Nanobody design against a glycoside hydrolase family 97 C-terminal domain-containing protein from Bacteroides thetaiotaomicron

Target sequence: MQTLFWYDKPSFYNNEPEITFFENLPTVFDDSTVLLGEPGKQVFMARRKKDDWFVGGITNNNGSNEIITLNFLEPDKTYLAIVYTDDENERTSTHVKCSSFLTDSSQQMKFKLKPSGGVAIHFVPVMRGERIKYKKYKGQWL

Starting nanobody, numbered sequentially along the chain: QVQLVESGGGLVQAEGSLRLSCLVSGDVSSYIALGWYRQAPGKQREFVARIDDSGSIDYADSVRGRFTISKDNSKKTLYLQMGSLQPEDTAVYYCRLVNVGSYWGQGTQVTVSS

Folding the sequences together gives this model.
Amino acid sequence: MQTLFWYDKPSFYNNEPEITFFENLPTVFDDSTVLLGEPGKQVFMARRKKDDWFVGGITNNNGSNEIITLNFLEPDKTYLAIVYTDDENERTSTHVKCSSFLTDSSQQMKFKLKPSGGVAIHFVPVMRGERIKYKKYKGQWL
Amino acid sequence: QVQLVESGGGLVQAEGSLRLSCLVSGDVSSYIALGWYRQAPGKQREFVARIDDSGSIDYADSVRGRFTISKDNSKKTLYLQMGSLQPEDTAVYYCRLVNVGSYWGQGTQVTVSS
């Protein structure tokens, strides 16, 4: 599964935010789970290091609309989700859109994955007493 | 790789002052937030202060008015000026940077004696 994020993702091979994301991932995770996985269609994996969760997902050459459940997150905690998706409308050289939202384990996140597209998400726990000025995720397709 | 190194911790008497520094090294072209957090023995790590990429600052209620966060972009250093220190401020203080990843320093001990 780590090979899927590093070597098989089409946008990996230039100076893109996805490359920086993967270069800064922990080399050893404390937990791992499959969120979605249909052979030949898509796979989403969640991995934890300490209190942080990292999700990666990829779809096949047809693309797909995917919904992931966030029940791997600790109940009763708020997270900042830093989301990287493919977006051909972005003016960056990578065509990667970065969005940030507050979320929690009770929500579902929705992704419109382009053909051979992917998503990377870093879930950062909001600490005791911390107020973060991002909007809550409202269930919109990303 | 991004690295964070805290310094400036130590032993100080109640009502005293201390200035913490956090040197940010590595290739950091952008960030969402830089902040200070602390953890007393047997307690959860908690928020102290944060400055975001727009310059907006927030403090935990327990330190508001006593602590000041600031940064020096030319030195790539985040600061925490701590005044009117109390024994309850005793903790390991951590610097944090959030961007595509989340990076923590190794922490610096602050001990406030009565």

Every structure and binding outcome described here comes from computation, not from experiment.

1. The first mutant is R96S/G101A/Y103D, all in CDR3. In the parent sequence (the best design so far, here the starting one), R96 forms a salt bridge with target D52, G101 grazes target H122, and Y103 both packs against and hydrogen-bonds to target N24. The combination is predicted to be deleterious and is not kept. The mutant has no reliable docked pose. Losing a charge pair and an aromatic contact could explain this, but the three edits cannot be separated.

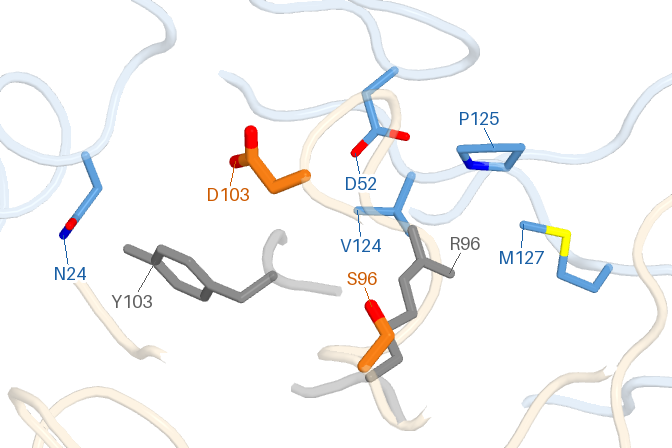
R96S and Y103D overlaid on the parent pose near target N24, D52 and M127, with old side chains gray, new ones orange and target residues blue. Only one of the repeated predictions is pictured each time, with dashes for its possible hydrogen bonds; the text counts only contacts that most of the models share.

2. R50V replaces a CDR2 arginine that makes a salt bridge with target E130 and a hydrogen bond to the backbone of target R131. The modelled interface deteriorates, so R50 stays. No dependable binding geometry emerges, probably because a short hydrocarbon side chain can supply neither the charge nor the hydrogen bond.

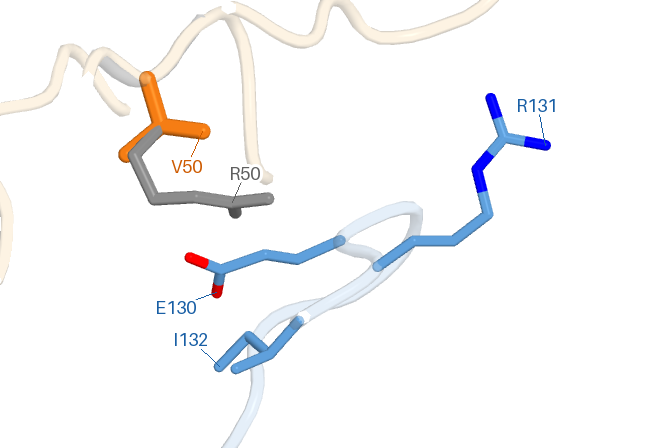
R50V overlaid on the parent pose, beside target E130, R131 and I132.

3. S56D/R96W/V100I spans CDR2 and CDR3. S56 hydrogen-bonds to target K133 and R96 pairs with target D52, while V100 rests on target T20, F21 and Y84 and makes a backbone hydrogen bond to target H122. This mutant is expected to be a much weaker binder and is dropped. Its placement is uncertain. As in mutant 1, the arginine facing target D52 is gone, which is suggestive but does not isolate the cause.

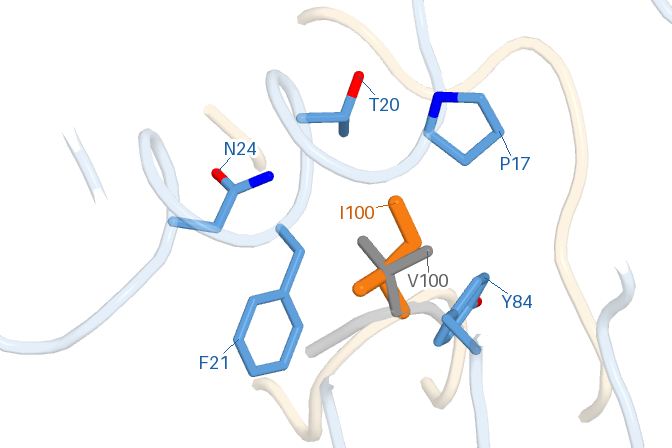
V100I overlaid on the parent pose, among target T20, F21, N24 and Y84.

4. Y59K/G101R/S102T changes three residues with only marginal contacts: Y59 in CDR2 with target R131, G101 with target H122, and S102 with target D52 and H122. Together the edits are predicted to be deleterious, and the parent sequence stands. The model cannot settle on a pose. Two added positive charges near the basic target residues R131 and K49 may be unwelcome, though no single edit can be blamed.

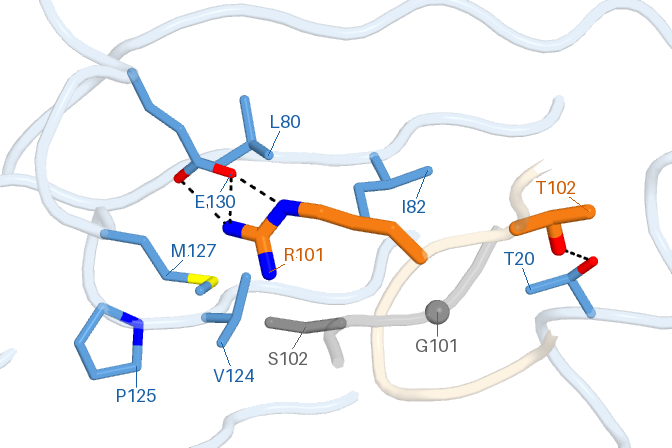
G101R and S102T, shown with target residues including L80, I82, V124 and M127.

5. G101D puts an acidic side chain on the CDR3 glycine that skims target H122. The modelled interface improves greatly, and this mutant becomes the parent sequence. D101 forms a salt bridge with target K49 and packs against target P26. Its neighbours gain hydrogen bonds, from the N99 backbone to target H122 and from S102 to target D52, and framework E46 now meets target R128. In exchange, Y103 leaves target N24 and I32 leaves target Y134. The aspartate seems both to add a charge pair and to reseat the loop.

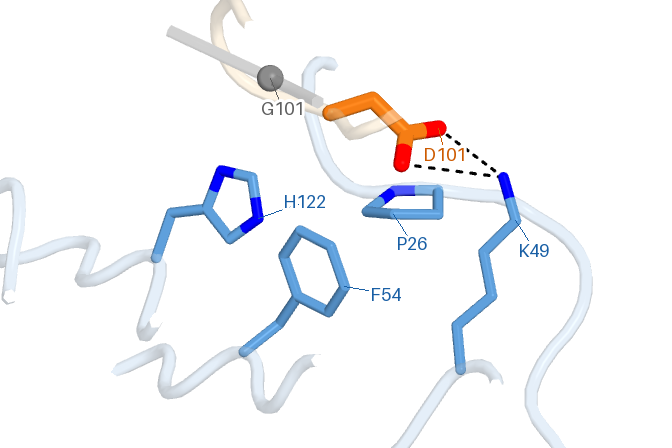
G101D with target P26, K49, F54 and H122.

6. S102D alters the CDR3 serine that now hydrogen-bonds to target D52. A much weaker binder is expected, and the serine is retained. No trustworthy pose is found. The likely problem is that a hydroxyl donor has become a carboxylate, which would repel the target's aspartate.

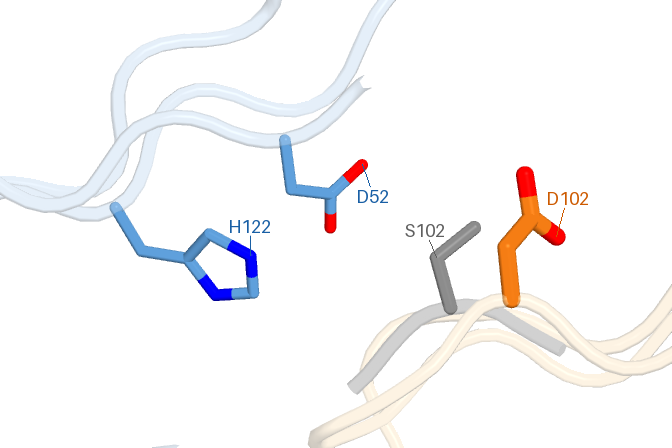
S102D beside target D52 and H122.

7. N99D swaps amide for acid at a CDR3 residue whose backbone hydrogen-bonds to target H122. The edit is predicted to be strongly deleterious and is discarded. The nanobody no longer docks convincingly. Aspartate could make the same backbone bond, so the parent's contacts do not explain the result; a second negative charge close to D101 may disturb the loop.

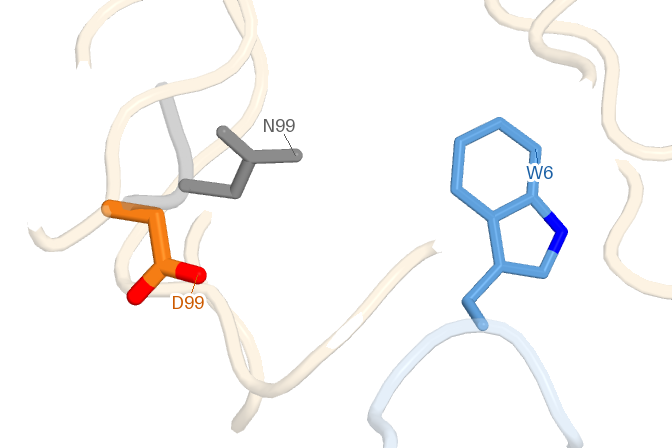
N99D with target W6.

8. Y31F/N99D/D101G combines one CDR1 edit with two in CDR3. Y31 has no stable contact with the target, N99 bonds through its backbone to target H122, and D101 engages target K49 and P26. The modelled interface deteriorates sharply, leaving the parent sequence unchanged. F31 remains uninvolved, D99 hydrogen-bonds to target N24, and G101 only brushes target N24 and H122. Y103 regains its hold on target N24, but this apparently cannot make up for the lost contacts. The mutant undoes the gain from mutant 5 and includes an edit already unfavorable alone, so both CDR3 changes are suspect.

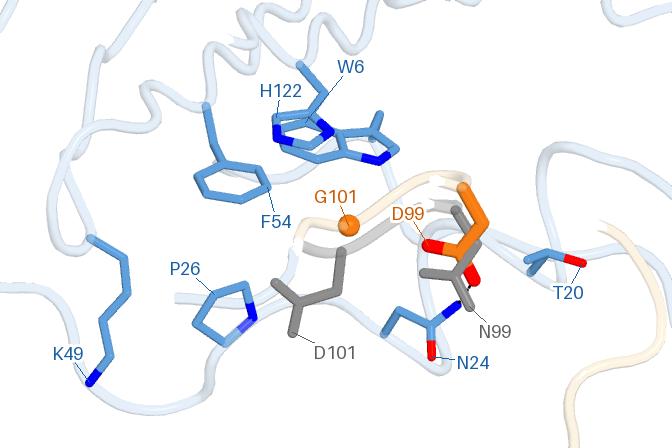
N99D and D101G with target residues including N24, P26, K49 and H122.

9. S30A removes a hydroxyl from a CDR1 residue that has no persistent target contact. It is predicted to be neutral and is not carried forward. A30 makes no lasting contact either, which suggests that the interface does not use this side chain.

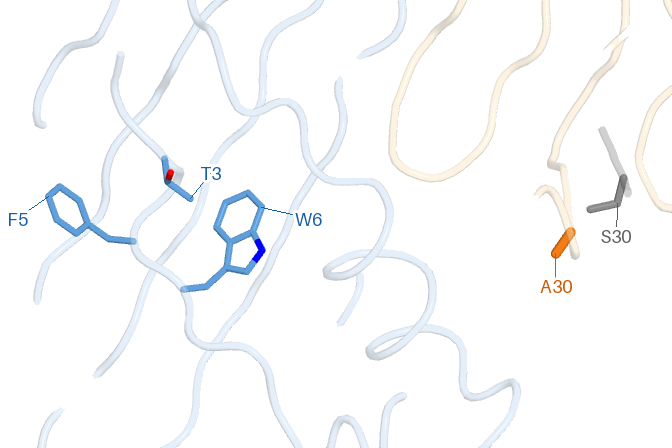
S30A with target T3, F5 and W6.

10. S102I places a branched hydrophobic residue where the CDR3 serine hydrogen-bonds to target D52. This mutant is expected to bind far more weakly, so S102 stays. Its pose is unresolved. Isoleucine, like the aspartate of mutant 6, is larger than serine and cannot donate a side-chain hydrogen bond, so the site appears to want a small donor.

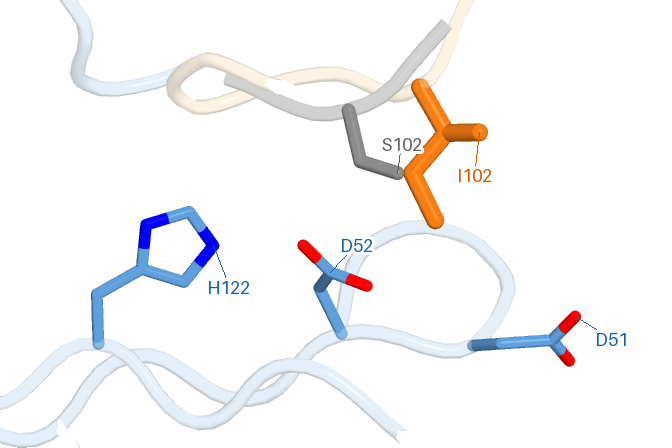
S102I near target D51, D52 and H122.

11. R50K/N99I/D101W replaces three interface residues. R50 holds target E130 and the R131 backbone, the N99 backbone bonds to target H122, and D101 contacts target K49 and P26. The set is predicted to be highly deleterious and is rejected. No credible complex is modelled. Tryptophan forfeits the salt bridge with target K49 and adds considerable bulk, but its share of the loss is unknown.

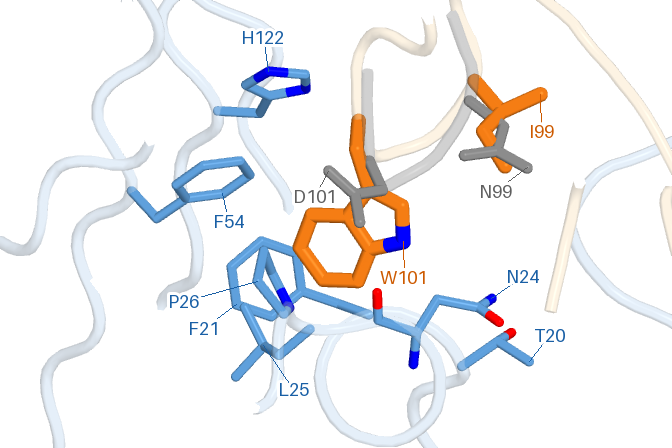
D101W and N99I with target residues including F21, N24, P26, F54 and H122.

12. R50Y tries an aromatic residue in place of the CDR2 arginine bound to target E130 and the R131 backbone. The modelled interface deteriorates badly, and R50 is kept. The mutant lacks a well-defined pose. Tyrosine offers size and a hydrogen-bond donor but, like valine, no charge, which points to the salt bridge as an important part of the arginine's role.

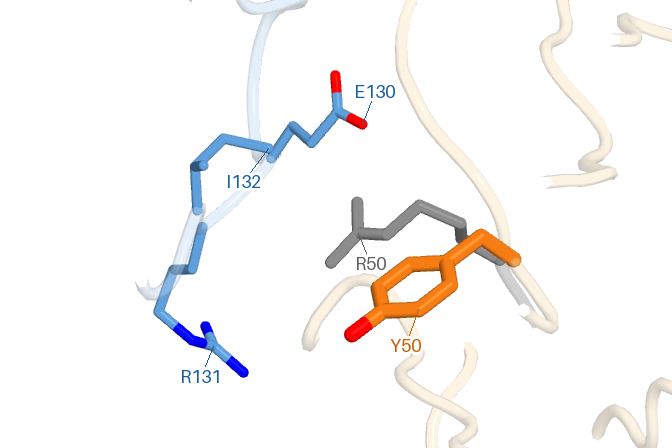
R50Y overlaid on the parent pose, beside target E130, R131 and I132.

13. In I32L/V100I/D101G, the residues replaced are I32 in CDR1, which lies against target I82; V100, now resting on target Y84 alone; and D101, which contacts target K49 and P26. The prediction is a much weaker binder, and none of the edits is adopted. L32 keeps the contact with target I82, while I100 packs on target Y7 and Y84 and bonds through its backbone to target H122. G101 merely grazes target F54 and H122, and N99 loses its backbone bond. Removal of the aspartate is the likeliest cause, given mutant 5, and the conservative hydrophobic swaps do not offset it.

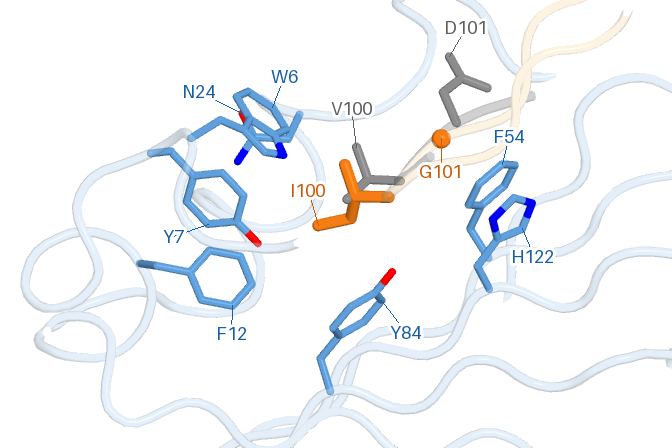
V100I and D101G with target residues including Y7, F54, Y84 and H122.

14. A33F/N99G/V100F changes A33 in CDR1, which has no regular target contact, along with N99, backbone-bonded to target H122, and V100, packed against target Y84. The combination is predicted to be beneficial and becomes the parent sequence. F100 nestles among target F21, N24, Y84 and A120, with backbone hydrogen bonds to target Y84 and H122. G99 preserves its backbone bond, and F33 lightly touches target L80 and E130. S102 adds a hydrogen bond to target H122, D101 now lies on target F54 instead of K49 and P26, and E46 loses target R128. The ring at 100 plausibly fills a largely hydrophobic patch better than valine, perhaps helped by the flexible glycine beside it, but no edit is tested alone.

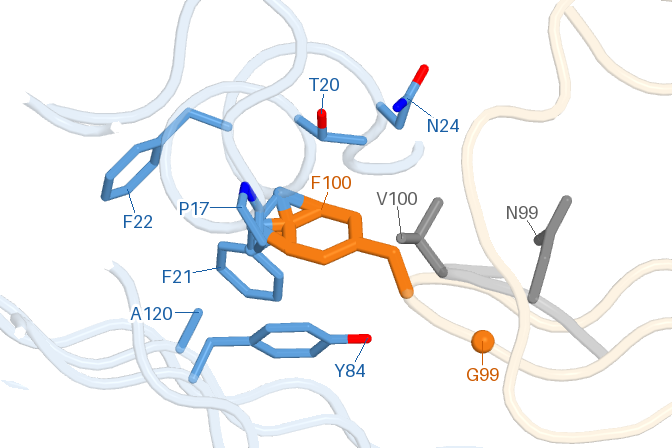
V100F and N99G with target residues including F21, N24, Y84 and A120.

15. F100L/D101E/S102A edits three consecutive CDR3 residues. F100 occupies the patch formed by target F21, N24, Y84 and A120, D101 lies against target F54, and S102 hydrogen-bonds to target D52 and H122. The modelled interface deteriorates markedly, so the parent sequence is retained. L100 still packs on target F21 and Y84 but loses N24, A120 and the backbone bond to Y84. E101 shifts to target N24 and P26 and bonds to the target L25 backbone, while A102 loses both hydrogen bonds. Each edit is chemically modest, so the loop probably depends on a close fit, although the effects cannot be apportioned.

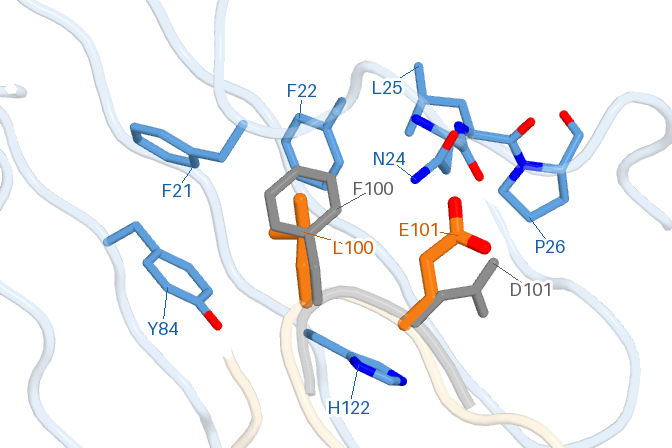
F100L and D101E with target residues including F21, N24, L25, P26 and Y84.

16. Y59F deletes the hydroxyl of a CDR2 tyrosine that only skirts target R131. The modelled interface is essentially unchanged, and the parent sequence keeps Y59. F59 makes the same glancing contact, so the hydroxyl seems to contribute little.

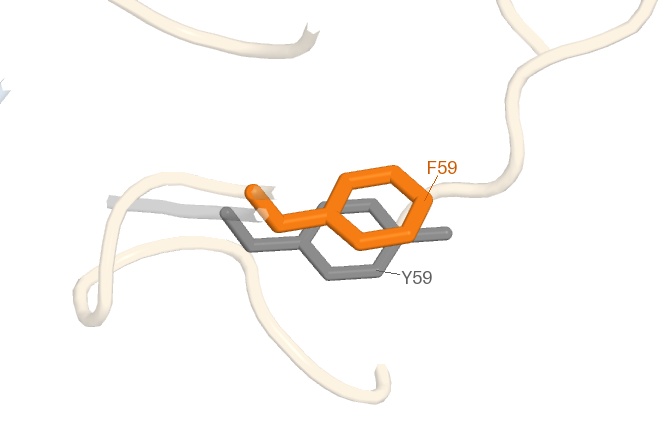
Y59F, with no target residue close enough to be drawn.

17. D101G restores the original glycine at the CDR3 position that now packs against target F54. The edit is predicted to be strongly deleterious, and D101 stays. G101 only brushes target N24 and H122. F100 loses both backbone hydrogen bonds and S102 loses its bond to target H122, although E46 recovers target R128. Since D101 matters even in a parent without the salt bridge to target K49, it probably also holds the loop in a shape that lets its neighbours bond.

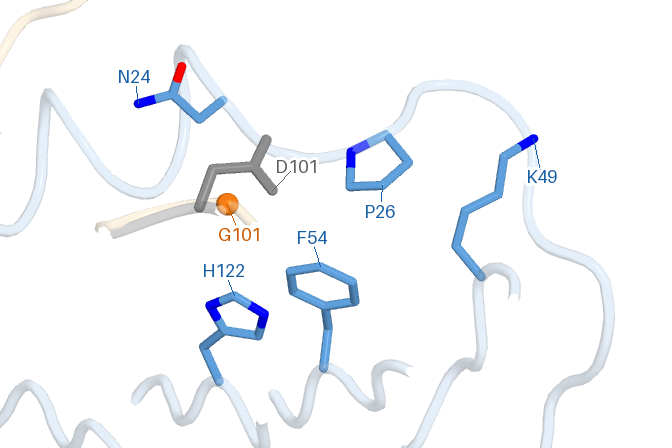
D101G with target N24, P26, K49, F54 and H122.

18. R50K/V98Q/D101Q involves CDR2 and CDR3. R50 packs and pairs with target E130 and bonds to the target R131 backbone, V98 lightly contacts target I82, H122 and V124, and D101 rests on target F54. This mutant is expected to be a far weaker binder and is not kept. It yields no reliable pose. Lysine retains the charge but not arginine's array of donors, and the glutamines remove an acid and put a polar group near hydrophobic residues. Any of these could contribute.

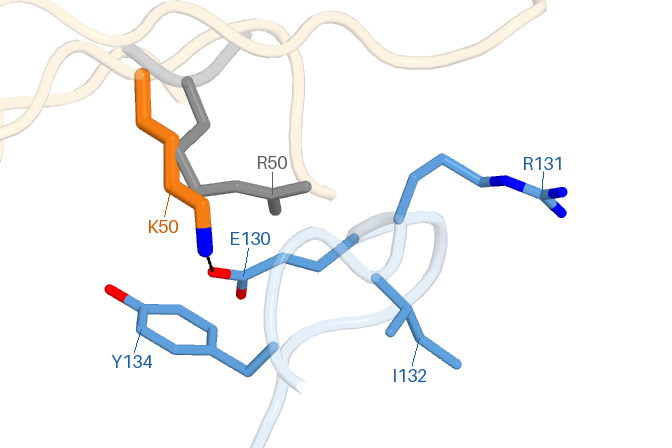
R50K beside target E130, R131, I132 and Y134.

The best design overall is mutant 14, which carries A33F/N99G/V100F/G101D relative to the start. It is predicted to be a much stronger binder than the starting nanobody, with moderate confidence in the modelled interface.

Final sequence: QVQLVESGGGLVQAEGSLRLSCLVSGDVSSYIFLGWYRQAPGKQREFVARIDDSGSIDYADSVRGRFTISKDNSKKTLYLQMGSLQPEDTAVYYCRLVGFDSYWGQGTQVTVSS

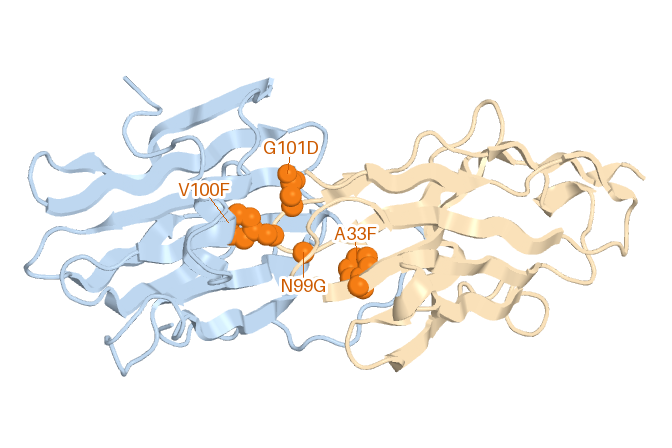
The whole final complex, with the target pale blue, the binder pale orange and side chains that differ from the start as orange spheres.

The predictions favor a binder that holds two areas of this target. The first is the target loop from M127 to R131. Binder Y37, R45 and W104 pack on target M127, F47 lies along target G129 and E130 with a backbone hydrogen bond to R128, and D58 and D61 pair with target R131. These contacts are modelled but untested by edits. Binder position 50 favors arginine for target E130: valine and tyrosine are each deleterious in the models, and lysine appears only in unfavorable combinations.

The second area, around target F21, D52, F54, Y84 and H122, is held by CDR3. The clearest preferences are aspartate at binder position 101 and a small hydrogen-bond donor, serine, at 102. An aromatic ring at 100, glycine at 99 and arginine at 96 facing target D52 also belong to the best model, though their support comes from combined edits. The predictions argue against glycine at 101, an acid at 99 or 102, a bulky hydrophobe at 102 and loss of the charge at 50. The hydroxyls at binder positions 30 and 59 appear dispensable.